# Swapping side chains on a minibinder against barstar

The target is barstar, the barnase inhibitor, from Actinomycetes.

Target sequence: MIDLQVRTELGDTVARGDRGFDWTQEFIDLDRSVYPLLSGVCAYLDTVFNQRQVPMLLEELDRLPEGRVLSEASRGEIRRLCSMVSERSHCYLWFVGD

Starting binder: SDENWSEEEVARAKAEFTRAYDAFAAELRRLLAAGEESEDALKKKIQRFFLENEKYRKNAEVRRLMREFFRSALEMVEEHFAQ

Predicted complex (target, then binder):
Amino acid sequence: MIDLQVRTELGDTVARGDRGFDWTQEFIDLDRSVYPLLSGVCAYLDTVFNQRQVPMLLEELDRLPEGRVLSEASRGEIRRLCSMVSERSHCYLWFVGD
Amino acid sequence: SDENWSEEEVARAKAEFTRAYDAFAAELRRLLAAGEESEDALKKKIQRFFLENEKYRKNAEVRRLMREFFRSALEMVEEHFAQ
Repeated sequence: MIDLQVRTELGDTVARGDRGFDWTQEFIDLDRSVYPLLSGVCAYLDTVFNQRQVPMLLEELDRLPEGRVLSEASRGEIRRLCSMVSERSHCYLWFVGD
Repeated sequence: SDENWSEEEVARAKAEFTRAYDAFAAELRRLLAAGEESEDALKKKIQRFFLENEKYRKNAEVRRLMREFFRSALEMVEEHFAQ
């Protein structure tokens, strides 16, 4: 399972997703050429996106096949947390593995 | 949270996973030497191996070992392609 957090540059957590999402075979099989940001996320590492990467991450979410890879609830949480990162300097979106 | 296993169960799981990992790591080294697989393809193989063994992640001690092995496998691939 992978948890979602917004953290400051000093490491303080200022927001969390209500629930994580499962690291599935569908997620692992994402084509890196189409999903360069999402395909880097895995359960055994932490993955961090900065404010500049947020627009690209949102475009990748919009490209995901309907009803596959990530639930609508998970997509909504990622979008909500991306909005927070976009609005505030020195905040980062963390996909927390393990 | 995490499942509590007896010391014997933890030791058995560590031994089982270590044997599976050693076989996988040997195959990974052969694939790197052959030079026919991309970095991305090899990283996906690492991810799939660990997903196939997720049953061991339920115990914190075994999960810690799995995380160290994941890092080692990932570093092996990354160091090879850094040249």

Everything said here about structures and binding comes from computational prediction, with nothing measured.

## 1. Q47N and F70Q

Think of Q47N with F70Q as a large downgrade to predicted binding. In the starting design, Q47 on binder helix 2 rests against target W23 and I28, while F70 on helix 3 covers target C42, Y44 and L45. The variant cannot be placed reliably on the target. Shortening one side chain while making the other polar may remove too much packing at once, but the effects cannot be separated. The starting binder remains our working design.

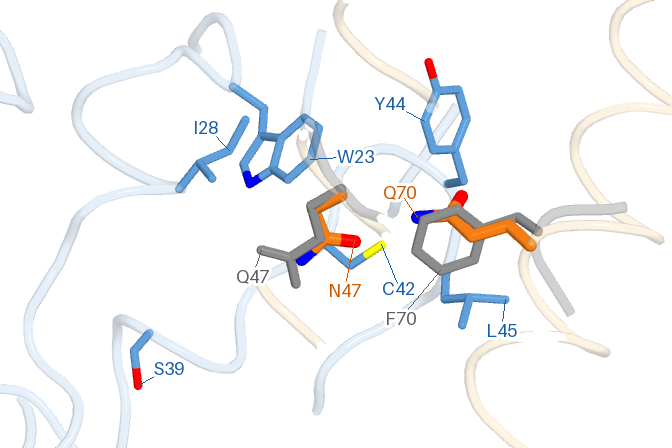
Q47N and F70Q near target W23, I28, C42, Y44 and L45, with old side chains in gray, new ones in orange and target residues in blue. The close-ups each come from a single predicted structure, whose polar contacts are dashed; the text follows the consensus of the predictions, so the two can differ.

## 2. F50E

F50E on the target: probable impairment, and a severe one. The binder's F50, on helix 2, packs against target Y44, and with glutamate no dependable complex emerges. A carboxylate is costly to bury and offers little nonpolar surface, so it is likely a poor partner for the tyrosine ring. We keep F50.

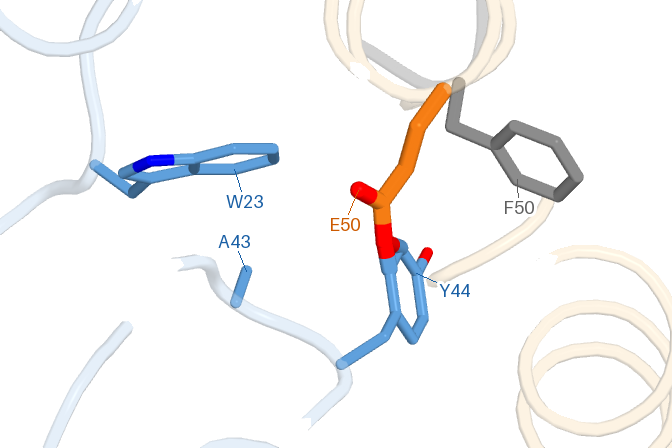
F50E beside target W23, A43 and Y44.

## 3. R57L

Binding is evaluated for R57L, which is predicted to hurt it. At the end of helix 2, the binder's R57 packs against target Y44, hydrogen-bonds to it and forms a salt bridge with target D98. Leucine could supply only the packing, which may explain why the variant's position on the target is uncertain. R57 stays.

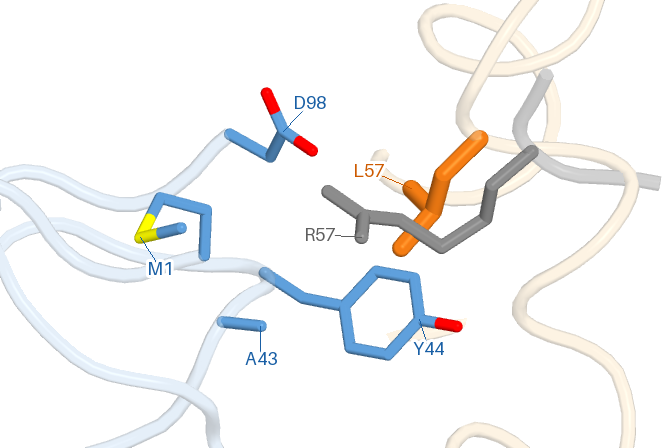
R57L with target A43, Y44 and D98.

## 4. A11Q

Predicted affinity after A11Q stays about level with the working design. Neither alanine nor glutamine at this helix 1 position makes lasting contact with the target, so little change is unsurprising. The swap is not carried forward.

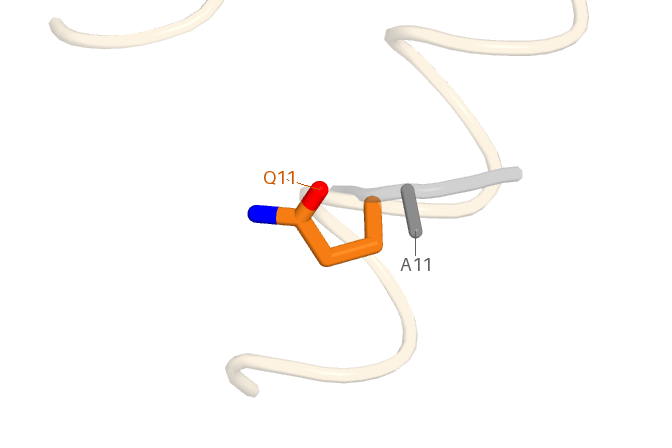
A11Q, with no target residue near enough to show.

## 5. D40E and F70Y

Think of D40E with F70Y as a downgrade to modelled binding. The binder's D40, on helix 2, forms a salt bridge with target R32. Glutamate still touches R32 but loses the bridge, so preserving a charge need not preserve its interaction. Y70 covers the same target residues as F70: C42, Y44 and L45. The missing bridge is the visible suspect, though the added hydroxyl could also carry a cost. Both swaps are dropped.

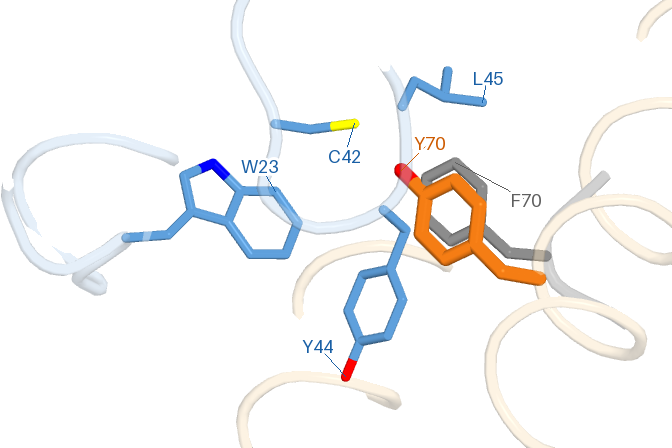
F70Y against target W23, C42, Y44 and L45.

## 6. K44L

K44L on the target: probable impairment. From helix 2, the binder's K44 hydrogen-bonds to the backbone of target I28 and L30. A lysine amino group suits exposed backbone carbonyls, whereas a leucine side chain has nothing to donate to them. That loss plausibly explains why the variant finds no well-defined binding position. We retain K44.

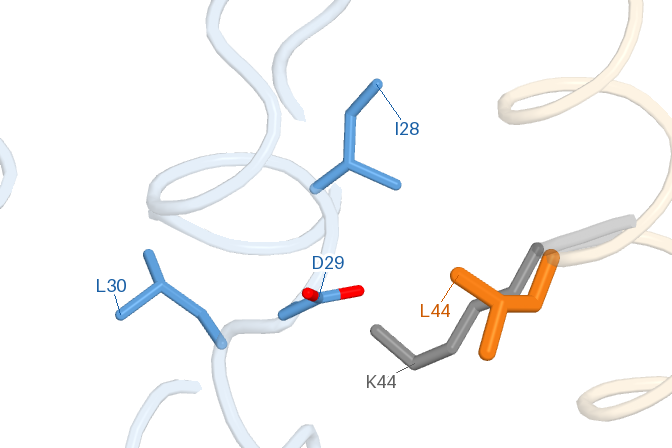
K44L facing target I28, D29 and L30.

## 7. K43R, Q47N and A73G

Evaluated together, K43R, Q47N and A73G are predicted to help binding. On helix 2, the binder's K43 has no lasting target contact, but R43 reaches target R32 and packs against it despite their shared charge. N47 keeps the glutamine's contacts with target W23 and I28. Position 73, on helix 3, makes no stable contact before or after.

The neighbors adjust too. Binder E39 gains a salt bridge with target R32, binder K44 trades its backbone hydrogen bond to target I28 for one to D29, and binder D40 comes close to the like-charged target D31. The gains seem to outweigh the repulsions, although no single swap can be credited. All three enter the working design.

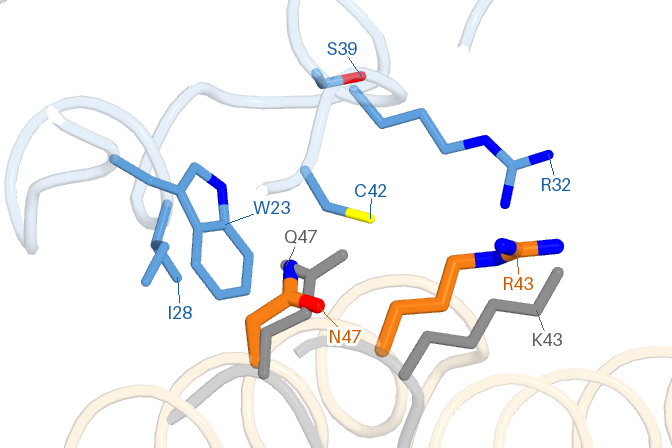
Q47N and K43R near target W23, I28, R32 and S39.

## 8. E54I, M66Q and L74Y

With E54I, M66Q and L74Y, computed affinity decreases relative to the working design. Binder position 54, on helix 2, only grazes target Y44 either way. On helix 3, Q66 packs against that tyrosine as M66 does, while Y74 loses the leucine's light contact with target L45. Binder E39 also loses its bridge to target R32, and binder R67 its packing on target Y44. These scattered losses may add up, and we keep none of the swaps.

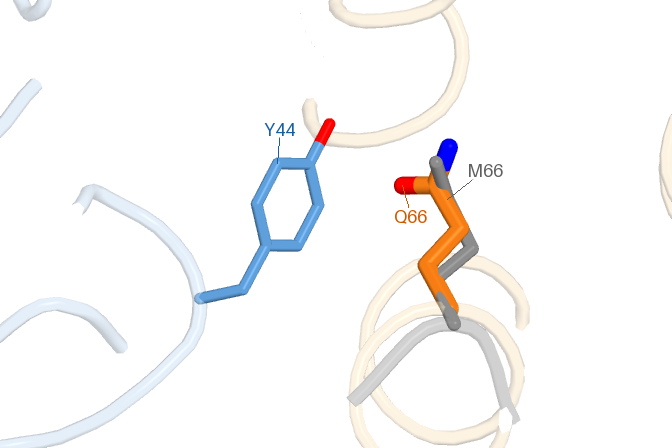
M66Q beside target Y44.

## 9. F70Q

Think of F70Q alone as an upgrade to predicted binding. The binder's F70 lies against target W23, C42, Y44 and L45. Glutamine keeps only the last two, but its amide adds a hydrogen bond to the Y44 backbone, which phenylalanine's ring cannot make. Nearby, binder R63 gains packing on target Y44, while binder R67 stops packing on target D98.

Satisfying a backbone group may be worth more here than broad nonpolar coverage. Recall that variant 1 pairs this swap with Q47N and fares far worse. The working design already carries N47, so the difference points to a dependence on R43, G73 or both. Q70 joins the working design.

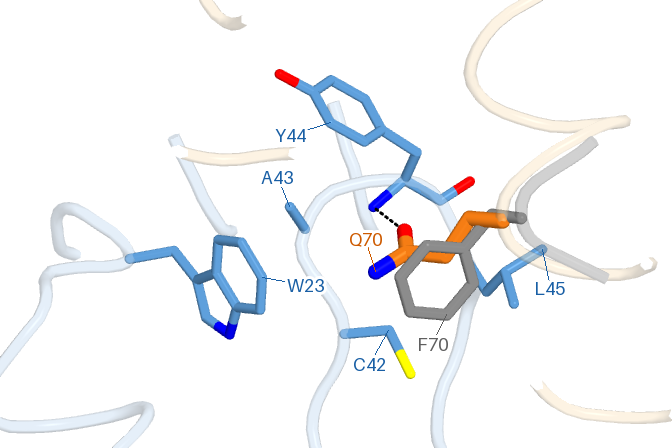
F70Q among target W23, C42, Y44 and L45.

## 10. K45R and M66V

K45R with M66V on the target: probable impairment, by a wide margin. The binder's K45, on helix 2, has no persistent target contact, whereas M66 packs against target Y44. The variant yields no trustworthy complex. Valine is shorter than methionine and less comfortable in a helix, making M66V the likelier cause, though it is not isolated. Both are discarded.

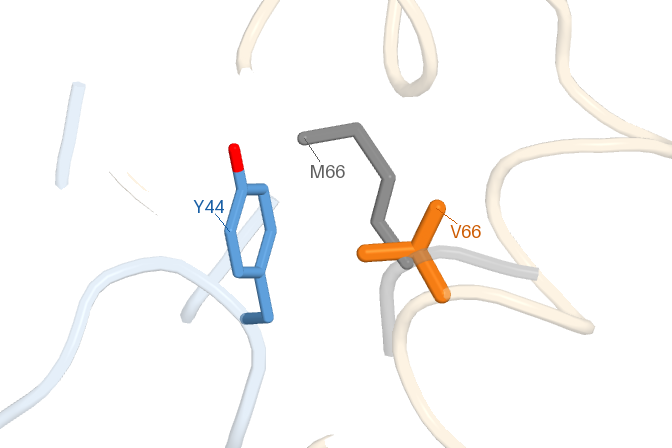
M66V next to target Y44.

## 11. E54K and R57A

Binding is evaluated for E54K with R57A, and the pair is predicted to weaken it. Binder position 54 still just brushes target Y44 after the charge reversal, and A57 touches that ring as R57 does. The contacts therefore leave the decline unexplained, although alanine offers less surface and no charge to complement nearby target D98. Neither swap is kept.

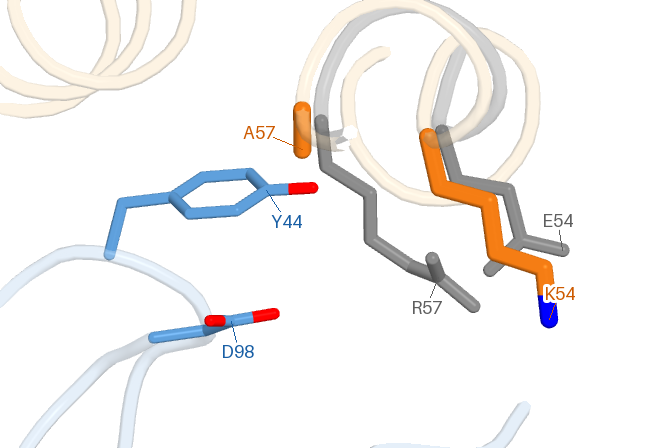
R57A and E54K near target Y44 and D98.

## 12. L32A and R57A

Expected affinity following L32A and R57A falls below that of the working design. Binder position 32, on helix 1, has no regular target contact with either side chain, and A57 again touches target Y44. Losing the leucine could loosen the binder's own fold. Still, all three variants lacking R57 fare worse, which suggests that its length and charge matter. The working design is unchanged.

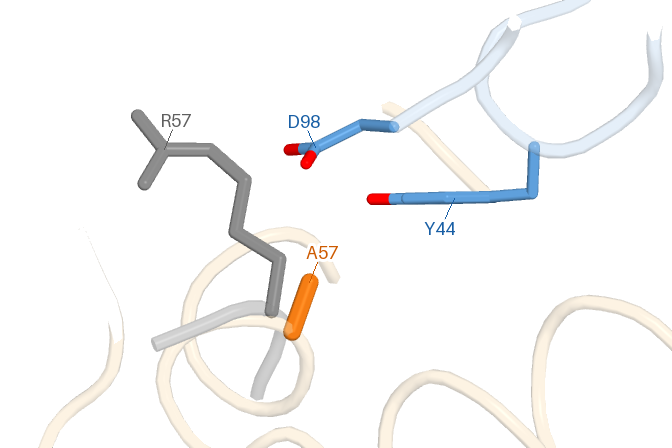
R57A with target Y44 and D98.

## 13. L51V

Think of L51V as a major downgrade to modelled binding. The binder's L51, on helix 2, packs against Q25 and I28 on a target helix, and with valine the binder has no reliable placement. Valine is also nonpolar, but it is one carbon smaller and branches closer to the backbone, so it probably cannot span the gap. L51 stays.

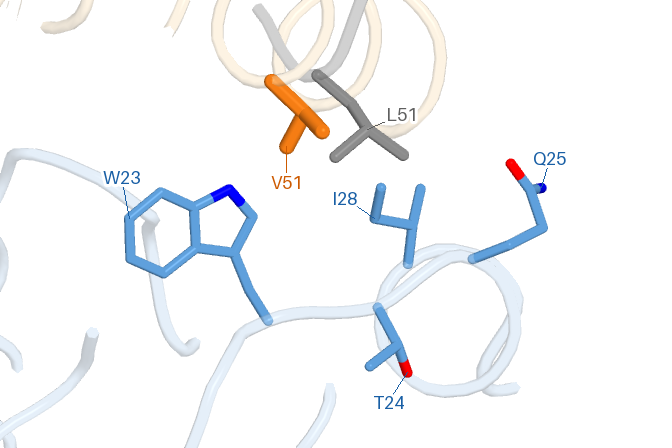
L51V facing target W23, Q25 and I28.

## 14. E9Q, V10I and D22N

E9Q, V10I and D22N on the target: probable wash. All three sit on binder helix 1, without sustained target contact before or after. Removing two negative charges here appears to matter little, and we leave these swaps behind.

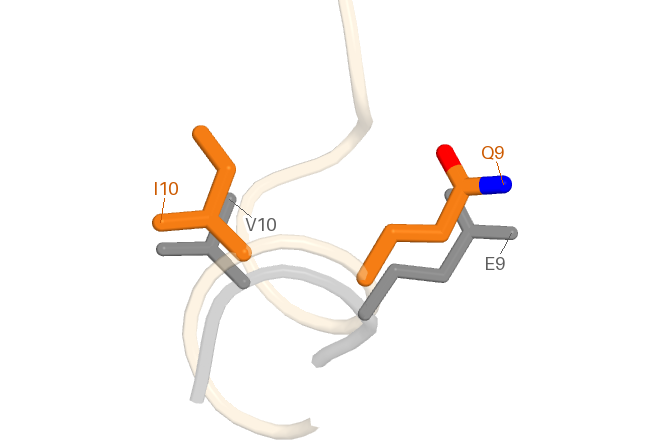
E9Q and V10I, with no target residue close enough to appear.

## 15. K44M

Evaluated on its own, K44M is predicted to hurt binding badly. In the working design, binder K44 lies against target D29, and with methionine the bound arrangement becomes uncertain. Methionine approaches lysine's length but lacks its charged amino group. Together with K44L, this suggests that nonpolar bulk cannot replace a positive hydrogen-bond donor here. We keep the lysine.

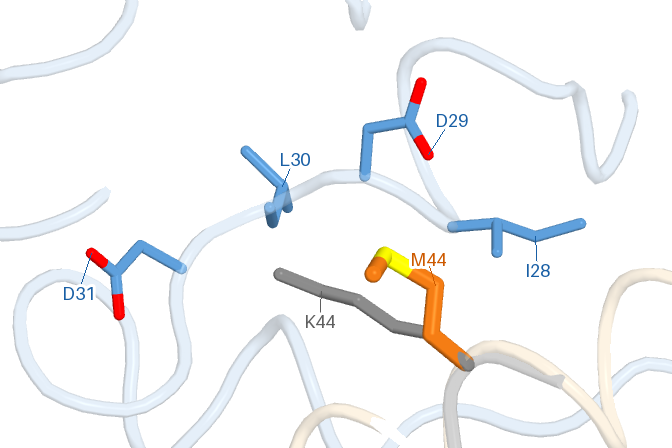
K44M laid onto the working design's pose, near target I28, D29, L30 and D31.

## 16. E39Y and M66V

Predicted affinity after E39Y and M66V drops sharply from the working design. The binder's E39, on helix 2, is at this stage only in light contact with target R32, while M66 packs against target Y44. No convincing complex forms in the prediction. Tyrosine removes a charge complementary to R32, but M66V is common to two large declines and is the stronger suspect. Neither swap is adopted.

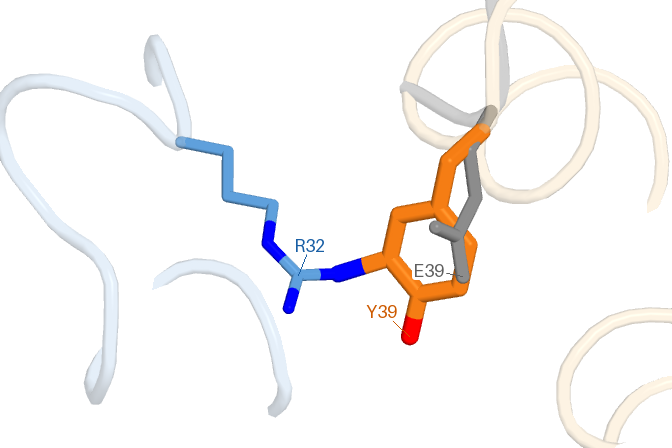
E39Y beside target R32.

## 17. I46V and E79D

Think of I46V with E79D as an upgrade to computed binding. Neither binder position, 46 on helix 2 or 79 on helix 3, holds a target contact before or after. Elsewhere, binder D40 gains a hydrogen bond to the backbone of target R32, and binder K44 gains packing on target I28. The shorter side chains may let helix 2 settle differently, but the contacts do not show how, or which swap is responsible. Both are kept.

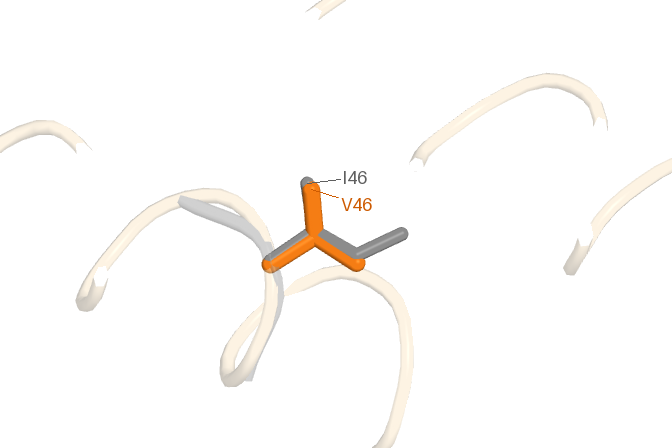
I46V, with no target residue within drawing range.

## What this target wants from a binder

Variant 17 is the best design overall, carrying K43R, I46V, Q47N, F70Q, A73G and E79D. It is predicted to bind far better than the starting design, with a confidently modelled interface.

Final binder: SDENWSEEEVARAKAEFTRAYDAFAAELRRLLAAGEESEDALRKKVNRFFLENEKYRKNAEVRRLMREFQRSGLEMVEDHFAQ

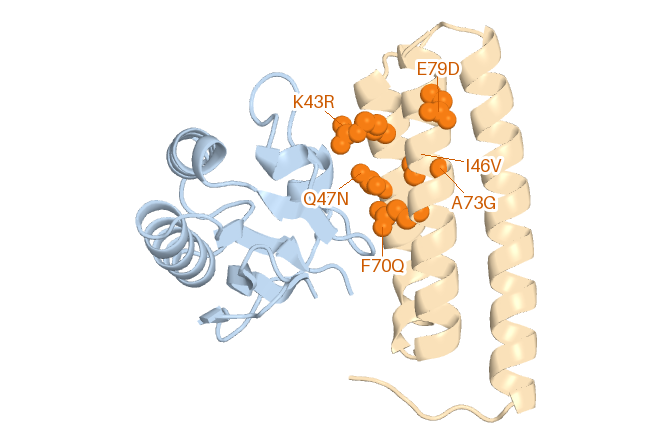
The final complex, with the target in pale blue, the binder in pale orange and side chains that differ from the start as orange spheres.

The predictions favor surrounding target Y44 with binder F50, M66 and Q70: an aromatic ring, a long flexible side chain and an amide that reaches the target backbone. The amide's advantage appears only after variant 7's swaps. Binder R57, R63 and R67 also pack on that tyrosine, with R57 and R63 forming salt bridges to target D98 and R67 hydrogen-bonding to the backbone of both target residues.

Along helix 2, the models favor leucine's reach at 51 against target Q25 and I28, with asparagine at 47 against target W23 and I28. Positive side chains meet target D29, through binder K44's backbone hydrogen bond and binder R48's salt bridge. Acidic binder E39 and D40 engage target R32, while binder R43 hydrogen-bonds to the backbone of target S39.

The predictions argue against glutamate at binder position 50, nonpolar replacements at 44 or 57, and valine at 51 and probably 66. The helix 1 swaps tried offer no gain, although swaps without direct target contact can still matter, as I46V with E79D shows.